Scientist: The target is a PepSY domain-containing protein from Pseudomonas: MIEVKDAVKVAKAAANDFLGQEMALNDLMLEEVELDPDNNTWAITLGFNVPNPNKLQRIGAALSGEIFSRKYKTFIIDAQTGEFRSMKIREI

The starting antibody Fv, numbered sequentially along each chain, is: VH: EVQLQESGPGLVKPSQSLSLTCTVTGYSITSGGNWNWLRQLPGNKLEWMGYINADGSTKYNPSLKRRISITRDTSKNQFFLQLNSVTTEDTATYYCARGGGDKPLGYDYWGQGTSVTVSS VL: DIQMTQTTSSLSASLGDRVTISCRASQDIHKLLNWYQQKPDGTVKLLIYYASDLESGVPSRFSGSGSGTDYSLTISNLDQDDIATYFCQQALRRPFTFGGGTKLEIK

Modelled complex:
């Protein structure tokens, strides 16, 4: 079984590979970790800030501190092999 | 530097609600992290109560879920604890804390703590 | 819920000593273990996260180790400023839970 720190590294690499080419991933941070024992997977939830295009274009409104939106993605990592399996939108 | 400060009444009567405010400076509560309430009960018993995320979503300790509410005022950079129907067993020192920054699994900034006594 | 146990509630040592504080989880927590220092005035600070990673600004004489269910905090070259209560905390599963604390005194 891989260590959770290694799963987090895989998830961050996957975030950059699948999301970072289309958007800037500002303040990429580990937000949540879960082990799914039935499927032997790590669920790694990363949070990051993306520019809010409407608020960047309206700087006066964005001065309230809302020039970025916080997004969350959950990365499913095989706990045995360390392979990235899937990326999901985090459900609230 | 990120700073958190608890405020609120130090004495609450049984069956009433406990309301506390955490004021955050040096970091916007909408920019990241999870914004936690914790308490230290008698006998060094630290208990995680719940948090509100940067997007406003909440998670609560199941032991408190029917009594706890965590909300925020983003314009004042504050988040709030409400604990309903308190008993003397809710007497504790209450802390607010940031989960993470770049270490979201640990509480890297804490308030000073505020003592709350539940008594007639 | 994951139970965290610190069997030593109080520890007395001399300046310059090396002390080790133990923490046990009721199940494997996969090194998702944090250590906190609570000073006598009630202020709390993070020392160690991920079982062994030192938080910024914490002296290198603090170190953490362990895996599975068994973890420890080691303080080398004990200093007067280290008088505090030390808590472990698991970060694997909500509700996040703490050990009962180990109070360190300098004799």
């Amino acid at each position: 079984m891989i260590e959770v720190k290694d799963a987090v590294k895989v998830a961050k690499a996957a975030a950059n590979d699948f999301l970072g080419q289309e958007m800037a991933l500002n303040d990429l941070m580990l937000e949540e970790v879960e082990l799914d024992p039935d499927n032997n997977t790590w669920a790694i939830t990363l949070g990051f800030n993306v520019p809010n295009p409407n608020k960047l274009q309206r700087i006066g409104a964005a001065l309230s501190g809302e020039i970025f939106s916080r997004k969350y993605k959950t990365f499913i990592i095989d706990a045995q092999t360390g392979e990235f399996r899937s990326m999901k939108i985090r459900e609230i | 530097e990120v700073q958190l400060q608890e405020s609120g009444p130090g004495l609450v009567k049984p069956s009433q609600s406990l309301s506390l405010t955490c004021t955050v400076t040096g970091y916007s509560i909408t920019s990241g992290g999870n914004w936690n309430w914790l308490r230290q009960l008698p006998g060094n018993k630290l208990e995680w109560m719940g948090y509100i995320n940067a997007d406003g979503s909440t998670k609560y300790n199941p032991s408190l879920k029917r009594r706890i509410s965590i909300t925020r005022d983003t314009s004042k950079n504050q988040f709030f604890l409400q604990l309903n129907s308190v008993t003397t067993e809710d007497t504790a020192t209450y802390y607010c804390a940031r989960g993470g920054g770049d270490k979201p699994l640990g509480y890297d900034y804490w308030g000073q703590g505020t003592s709350v006594t539940v008594s007639s | 819920d994951i139970q965290m146990t610190q069997t030593t509630s109080s520890l007395s040592a001399s300046l310059g000593d090396r002390v080790t504080i133990s923490c046990r989880a009721s199940q494997d927590i996969h090194k998702l273990l944090n250590w906190y220092q609570q000073k006598p005035d009630g202020t709390v600070k993070l020392l160690i996260y991920y079982a062994s990673d030192l938080e910024s600004g914490v002296p290198s004489r603090f170190s953490g180790s362990g895996s599975g269910t068994d973890y420890s905090l080691t303080i080398s070259n004990l200093d007067q400023d280290d008088i505090a209560t030390y808590f472990c905390q698991q970060a694997l599963r909500r509700p996040f839970t703490f050990g009962g604390g180990t109070k360190l005194e300098i004799k």

Colleague: All structures and binding outcomes here are computed predictions, and none has been checked by experiment.

Scientist: What happens with heavy S31H + light L32F?

Colleague: The variant ranks worse than the start. In the starting design, the backbone of heavy Ser31 in CDR-H1 hydrogen-bonds to target Asn49, and light Leu32 in CDR-L1 rests against target Val4. The larger rings may crowd either site, but the variant has no reliable pose to confirm that.

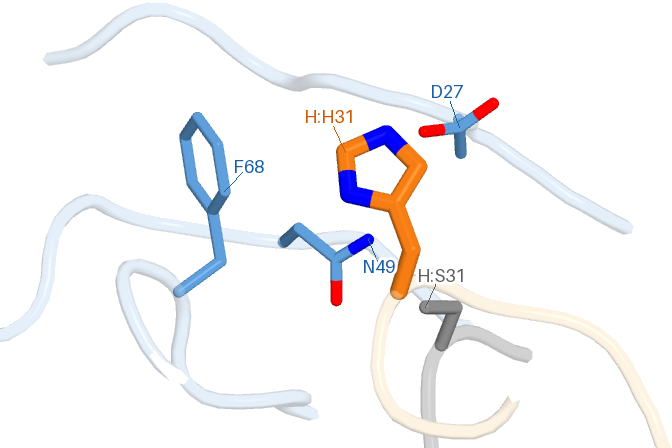
Heavy S31H near target Asp27, Asn49 and Phe68, with the old side chain gray, the new one orange and target residues blue. These views use one predicted model apiece and draw its polar contacts as dashes; the discussion ignores those that don't recur across predictions.

Scientist: And heavy S31E + light H30T?

Colleague: The predicted effect is negative. Light His30 in CDR-L1 lies against target Met1, Leu35 and Trp42, a hydrophobic patch that a small threonine would probably cover less well. Glutamate also adds charge at heavy 31. The pose is too uncertain to say which matters.

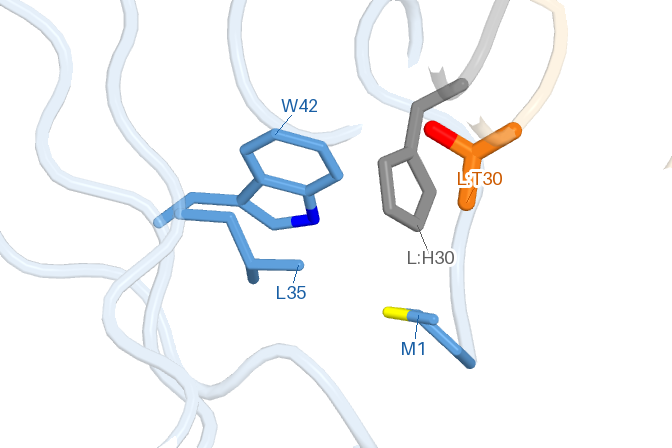
Light H30T with target Met1, Leu35 and Trp42.

Scientist: How about heavy G32S + heavy D102E?

Colleague: It ranks about level, so the baseline stays. Heavy Ser32 leans on target Arg70, which glycine only brushed, and the longer Glu102 in CDR-H3 forms a salt bridge with target Lys12. Light Arg93 gains a hydrogen bond to the backbone of target Leu35, while light Lys31 loses its packing against target Glu3. The new contacts bring no net benefit.

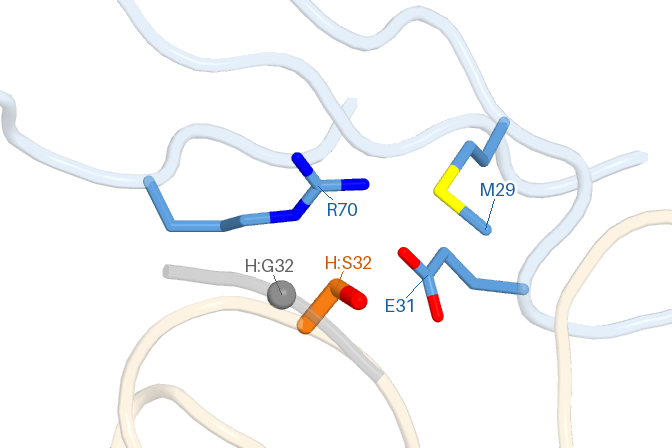
Heavy G32S with target Met29, Glu31 and Arg70.

Scientist: What does heavy A54G + light L32W do?

Colleague: This variant is predicted to bind worse. Glycine removes the methyl group that heavy Ala54 in CDR-H2 sets against target Arg70, and tryptophan may be too bulky beside target Val4. With no trustworthy pose, neither mutation can be singled out.

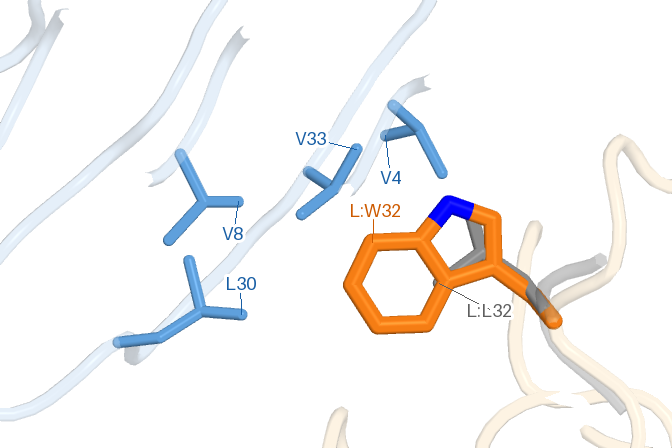
Light L32W with target Val4, Val8, Leu30 and Val33.

Scientist: And heavy G33D + heavy A54R?

Colleague: Predicted affinity is far lower. Heavy Gly33 in CDR-H1 skims target Met29 and Glu31, so aspartate could bring acid close to acid. Arginine at heavy 54 could likewise face target Arg70. Repulsion is plausible, though the variant's placement is unresolved.

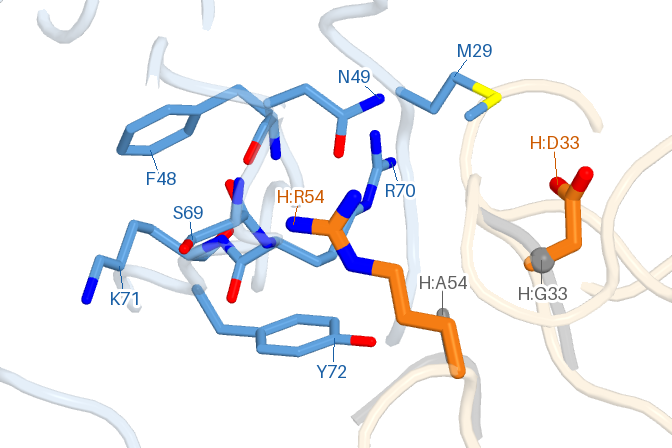
Heavy G33D + heavy A54R laid onto the earlier design's pose, near target residues including Met29, Arg70 and Tyr72.

Scientist: What about heavy Y51R + heavy P104L?

Colleague: It ranks better and becomes the baseline. Heavy Tyr51 in CDR-H2 has no consistent contact, whereas arginine just reaches target Glu32, bringing positive charge toward an acidic strand. In CDR-H3, Leu104 keeps proline's contact with target Leu30. Charge complementarity may help, but these small shifts don't fully explain the gain.

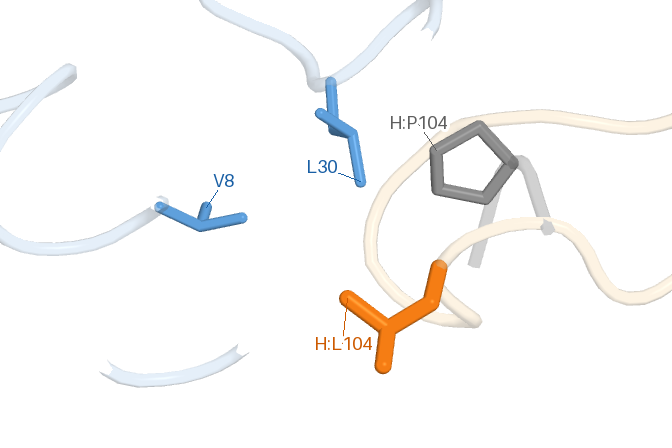
Heavy P104L with target Val8 and Leu30, the old binder laid onto the new pose.

Scientist: From there, what does heavy S31P + light K31L give?

Colleague: The predicted effect is neutral, and neither is kept. Proline trades the backbone hydrogen bonds of heavy Ser31 with target Asn49 and Arg70 for packing against Asn49. Light Leu31 still touches target Glu3 but cannot form lysine's salt bridge. Light Tyr50 moves its hydrogen bond from target Glu3 to the backbone of target Lys5. These polar contacts seem replaceable.

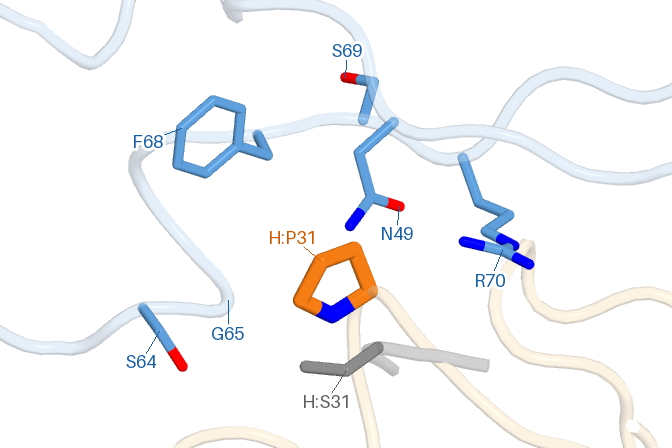
Heavy S31P near target residues including Asn49, Phe68 and Arg70.

Scientist: And heavy Y27D + heavy L104R?

Colleague: The ranking hardly moves, so the baseline stands. Heavy Tyr27 in CDR-H1 grazes target Met29 and heavy Leu104 meets target Leu30, while neither replacement holds a contact. That suggests the leucine's packing is not essential.

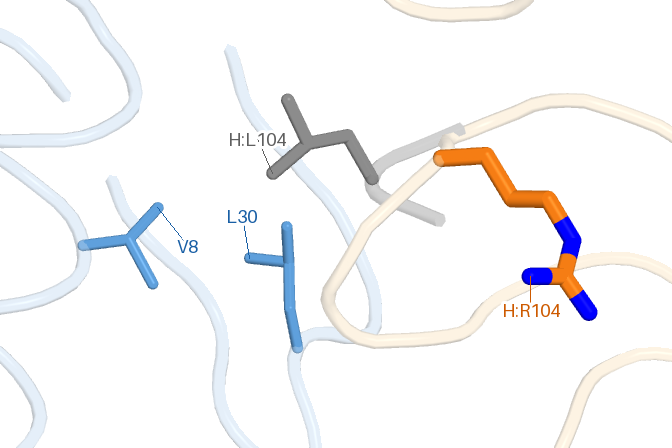
Heavy L104R with target Val8 and Leu30.

Scientist: How does heavy G101I + light L92A fare?

Colleague: It is predicted to bind worse. Heavy Gly101 in CDR-H3 makes a main-chain hydrogen bond with target Leu30, whereas isoleucine lies against target Met29 instead. In CDR-L3, alanine gives up the contact of light Leu92 with target Trp42 and bonds to target Leu35 through the backbone. Hydrogen bonds shift elsewhere too, but uncovering the tryptophan is a plausible cost.

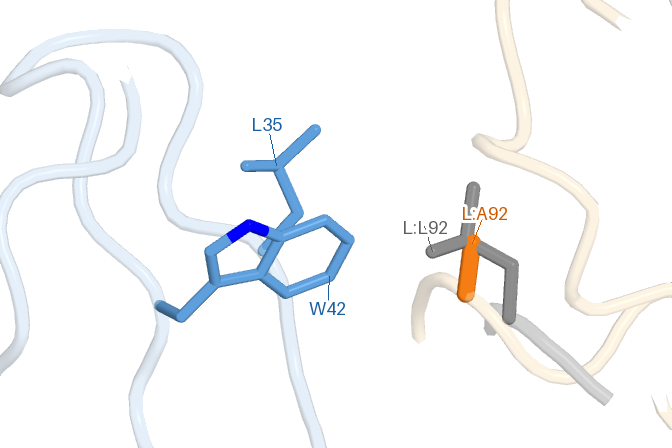
Light L92A with target Leu35 and Trp42.

Scientist: What about heavy S31E + heavy A54D?

Colleague: This variant ranks worse. Glutamate at heavy 31 loses the backbone bonds to target Asn49 and Arg70. Heavy Asp54 gains a salt bridge with target Arg70 and both touches and hydrogen-bonds to target Tyr72, but it also sits near target Glu31. That repulsion may undercut an otherwise attractive fit.

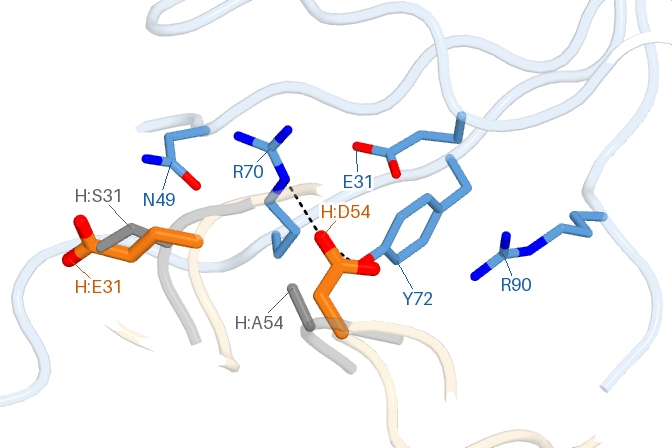
Heavy S31E + heavy A54D with target Glu31, Asn49, Arg70, Tyr72 and Arg90.

Scientist: And heavy D55N + light F96Y?

Colleague: Predicted affinity is higher, and both join the baseline. Heavy Asn55 in CDR-H2 stays against target Tyr72, although aspartate's salt bridge with target Arg90 goes. Light 96 in CDR-L3 has no lasting target contact with either ring, and heavy Leu104 picks up target Lys5. The contacts leave the gain unclear, though shedding a negative charge may suit this largely acidic surface.

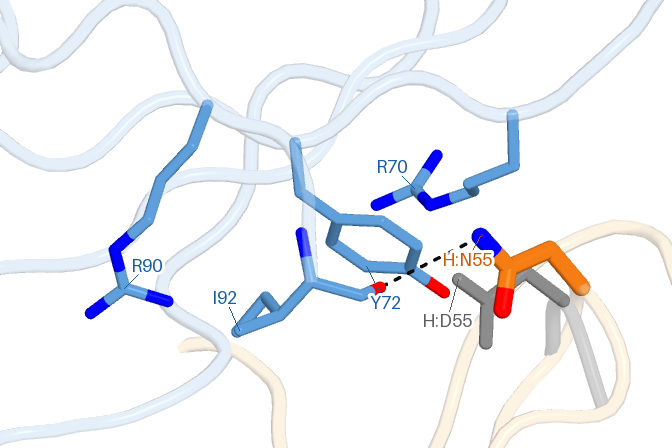
Heavy D55N with target Arg70, Tyr72, Arg90 and Ile92.

Scientist: What comes of light D53Y + light L92I?

Colleague: The predicted effect is negative. Light Asp53 in CDR-L2 forms a salt bridge with Lys5 on a target helix, and tyrosine makes only glancing contact there. Light Ile92 keeps target Trp42 and adds target Leu35. The lost charge pair looks the likelier cause, although isoleucine's different branching could contribute.

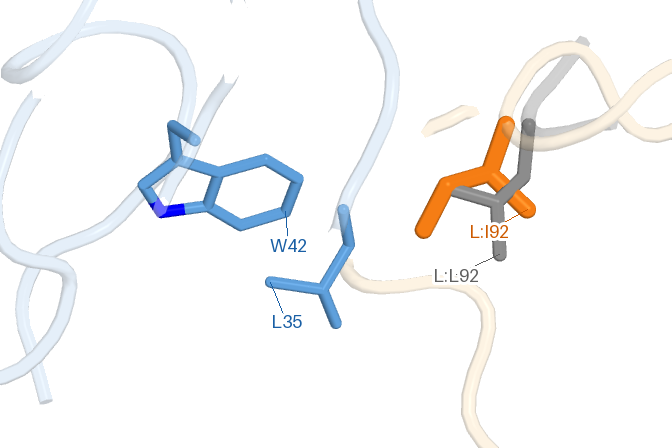
Light L92I with target Leu35 and Trp42.

Scientist: And heavy S31D + heavy R51Y?

Colleague: It ranks below the baseline, with little change in contacts. Heavy Asp31 retains the backbone bonds to target Asn49 and Arg70, and the restored heavy Tyr51 brushes target Glu32 as arginine does. Both mutations make the binder more negative, which may be unfavorable near the target's glutamates.

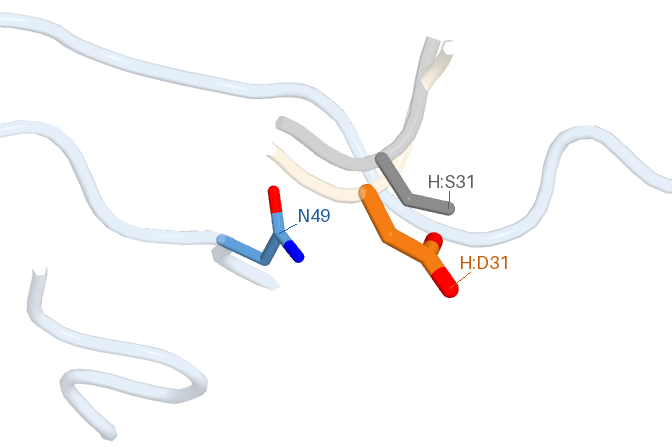
Heavy S31D with target Asn49.

Scientist: How about heavy L104I + light H30D?

Colleague: The variant is predicted to bind worse. Heavy Ile104 only skims target Lys5 and Leu30. Light Asp30 keeps target Trp42 but loses Met1 and Leu35. Light Leu32 gains target Val33, while heavy Asn34 loses its bond to the backbone of target Glu31. Since heavy 104 tolerates arginine in an earlier pair, I suspect the lost histidine ring more.

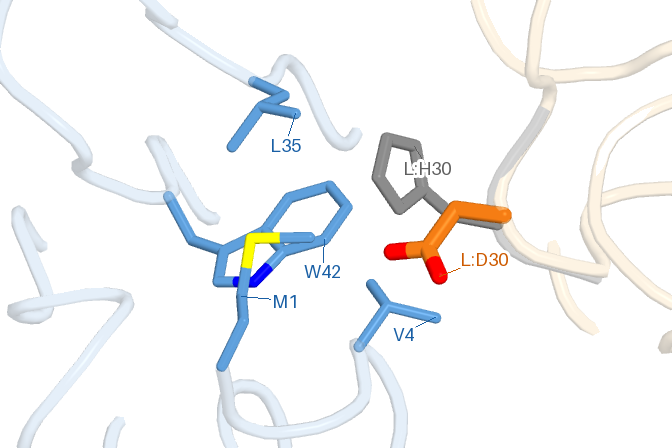
Light H30D with target Met1, Val4, Leu35 and Trp42.

Scientist: What does heavy G101F + light R94W do?

Colleague: Predicted affinity is essentially unchanged, and the baseline holds. Heavy Phe101 exchanges the main-chain bond with target Leu30 for contact with target Met29. In CDR-L3, light Arg94 forms salt bridges with target Glu32 and Glu34, whereas tryptophan lies against Glu32 and hydrogen-bonds to it. Heavy Arg51 and Lys59 now pair with target Glu31 and Glu32 respectively, perhaps compensating.

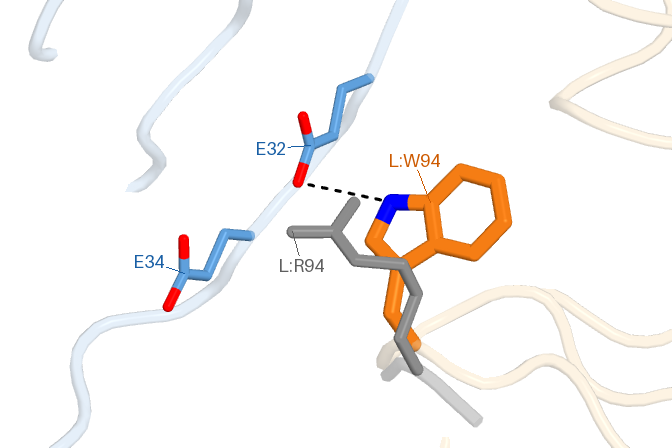
Light R94W with target Glu32 and Glu34.

Scientist: And heavy D102L + light R94K?

Colleague: This one ranks worse. In the current baseline, heavy Asp102 forms a salt bridge with target Lys12, and leucine finds no partner. Light Lys94 keeps target Glu32 but misses Glu34. Either loss could matter, as no replacement charge pair appears.

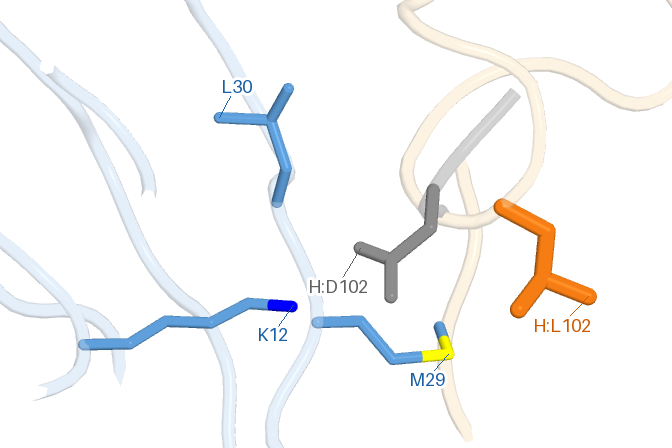
Heavy D102L with target Lys12, Met29 and Leu30.

Scientist: What about heavy G33N + heavy A54G?

Colleague: The predicted effect is positive, making this the baseline. Heavy Asn33 itself only grazes target Met29. Heavy Gly54 gives up packing against target Arg70 but keeps the backbone bond to target Tyr72, and heavy Asn55 takes over at Arg70. Heavy Asn34 gains a hydrogen bond and heavy Arg51 a salt bridge, both with target Glu31, while heavy Ser31 releases target Asn49. The loops seem to settle differently. Heavy A54G also appears in a variant that ranks worse, so its partner mutation or background probably matters.

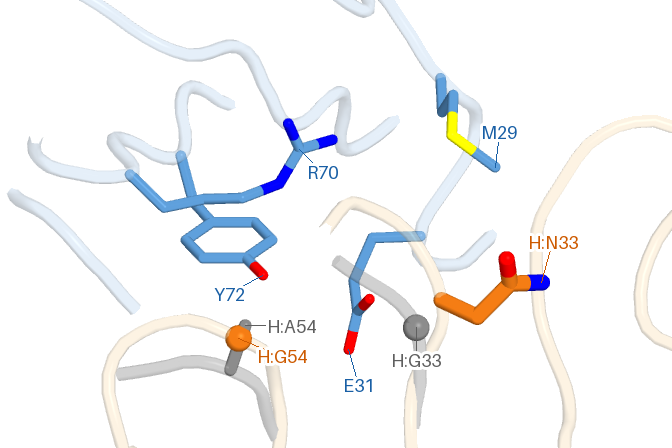
Heavy G33N + heavy A54G with target Met29, Glu31, Arg70 and Tyr72.

Scientist: Which design is best overall?

Colleague: That last variant, which carries heavy G33N + Y51R + A54G + D55N + P104L and light F96Y. It ranks far better than the start, with moderate confidence in its predicted interface.

Its sequence is: VH: EVQLQESGPGLVKPSQSLSLTCTVTGYSITSGNNWNWLRQLPGNKLEWMGRINGNGSTKYNPSLKRRISITRDTSKNQFFLQLNSVTTEDTATYYCARGGGDKLLGYDYWGQGTSVTVSS VL: DIQMTQTTSSLSASLGDRVTISCRASQDIHKLLNWYQQKPDGTVKLLIYYASDLESGVPSRFSGSGSGTDYSLTISNLDQDDIATYFCQQALRRPYTFGGGTKLEIK

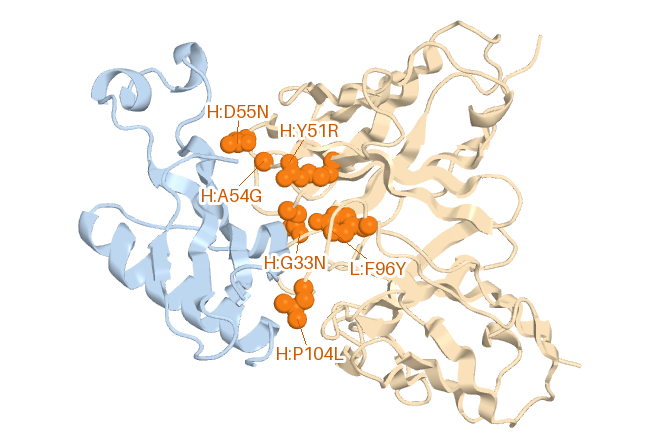
The whole final complex, with the target pale blue, the binder pale orange and side chains that differ from the start as orange spheres.

Scientist: So what does this target want from a binder?

Colleague: The predictions favor positive charges and hydrogen-bond donors along its acidic strand. Heavy Arg51 and Asn34 meet target Glu31, while light Arg94 and Tyr96 meet target Glu32. They also favor hydrophobic cover for target Trp42 and its neighbors, from the light His30 ring and the leucines at light 32 and 92. Target Lys5 suits an acid at light 53, with light Tyr50 alongside, and target Arg70 and Tyr72 suit small, neutral residues at heavy 54 and 55.

They disfavor acids at heavy 31, 33 and 54, arginine at heavy 54, big rings at light 32, and smaller side chains at light 30 and 92. Every mutation comes paired with another, so these preferences for individual positions remain inferences.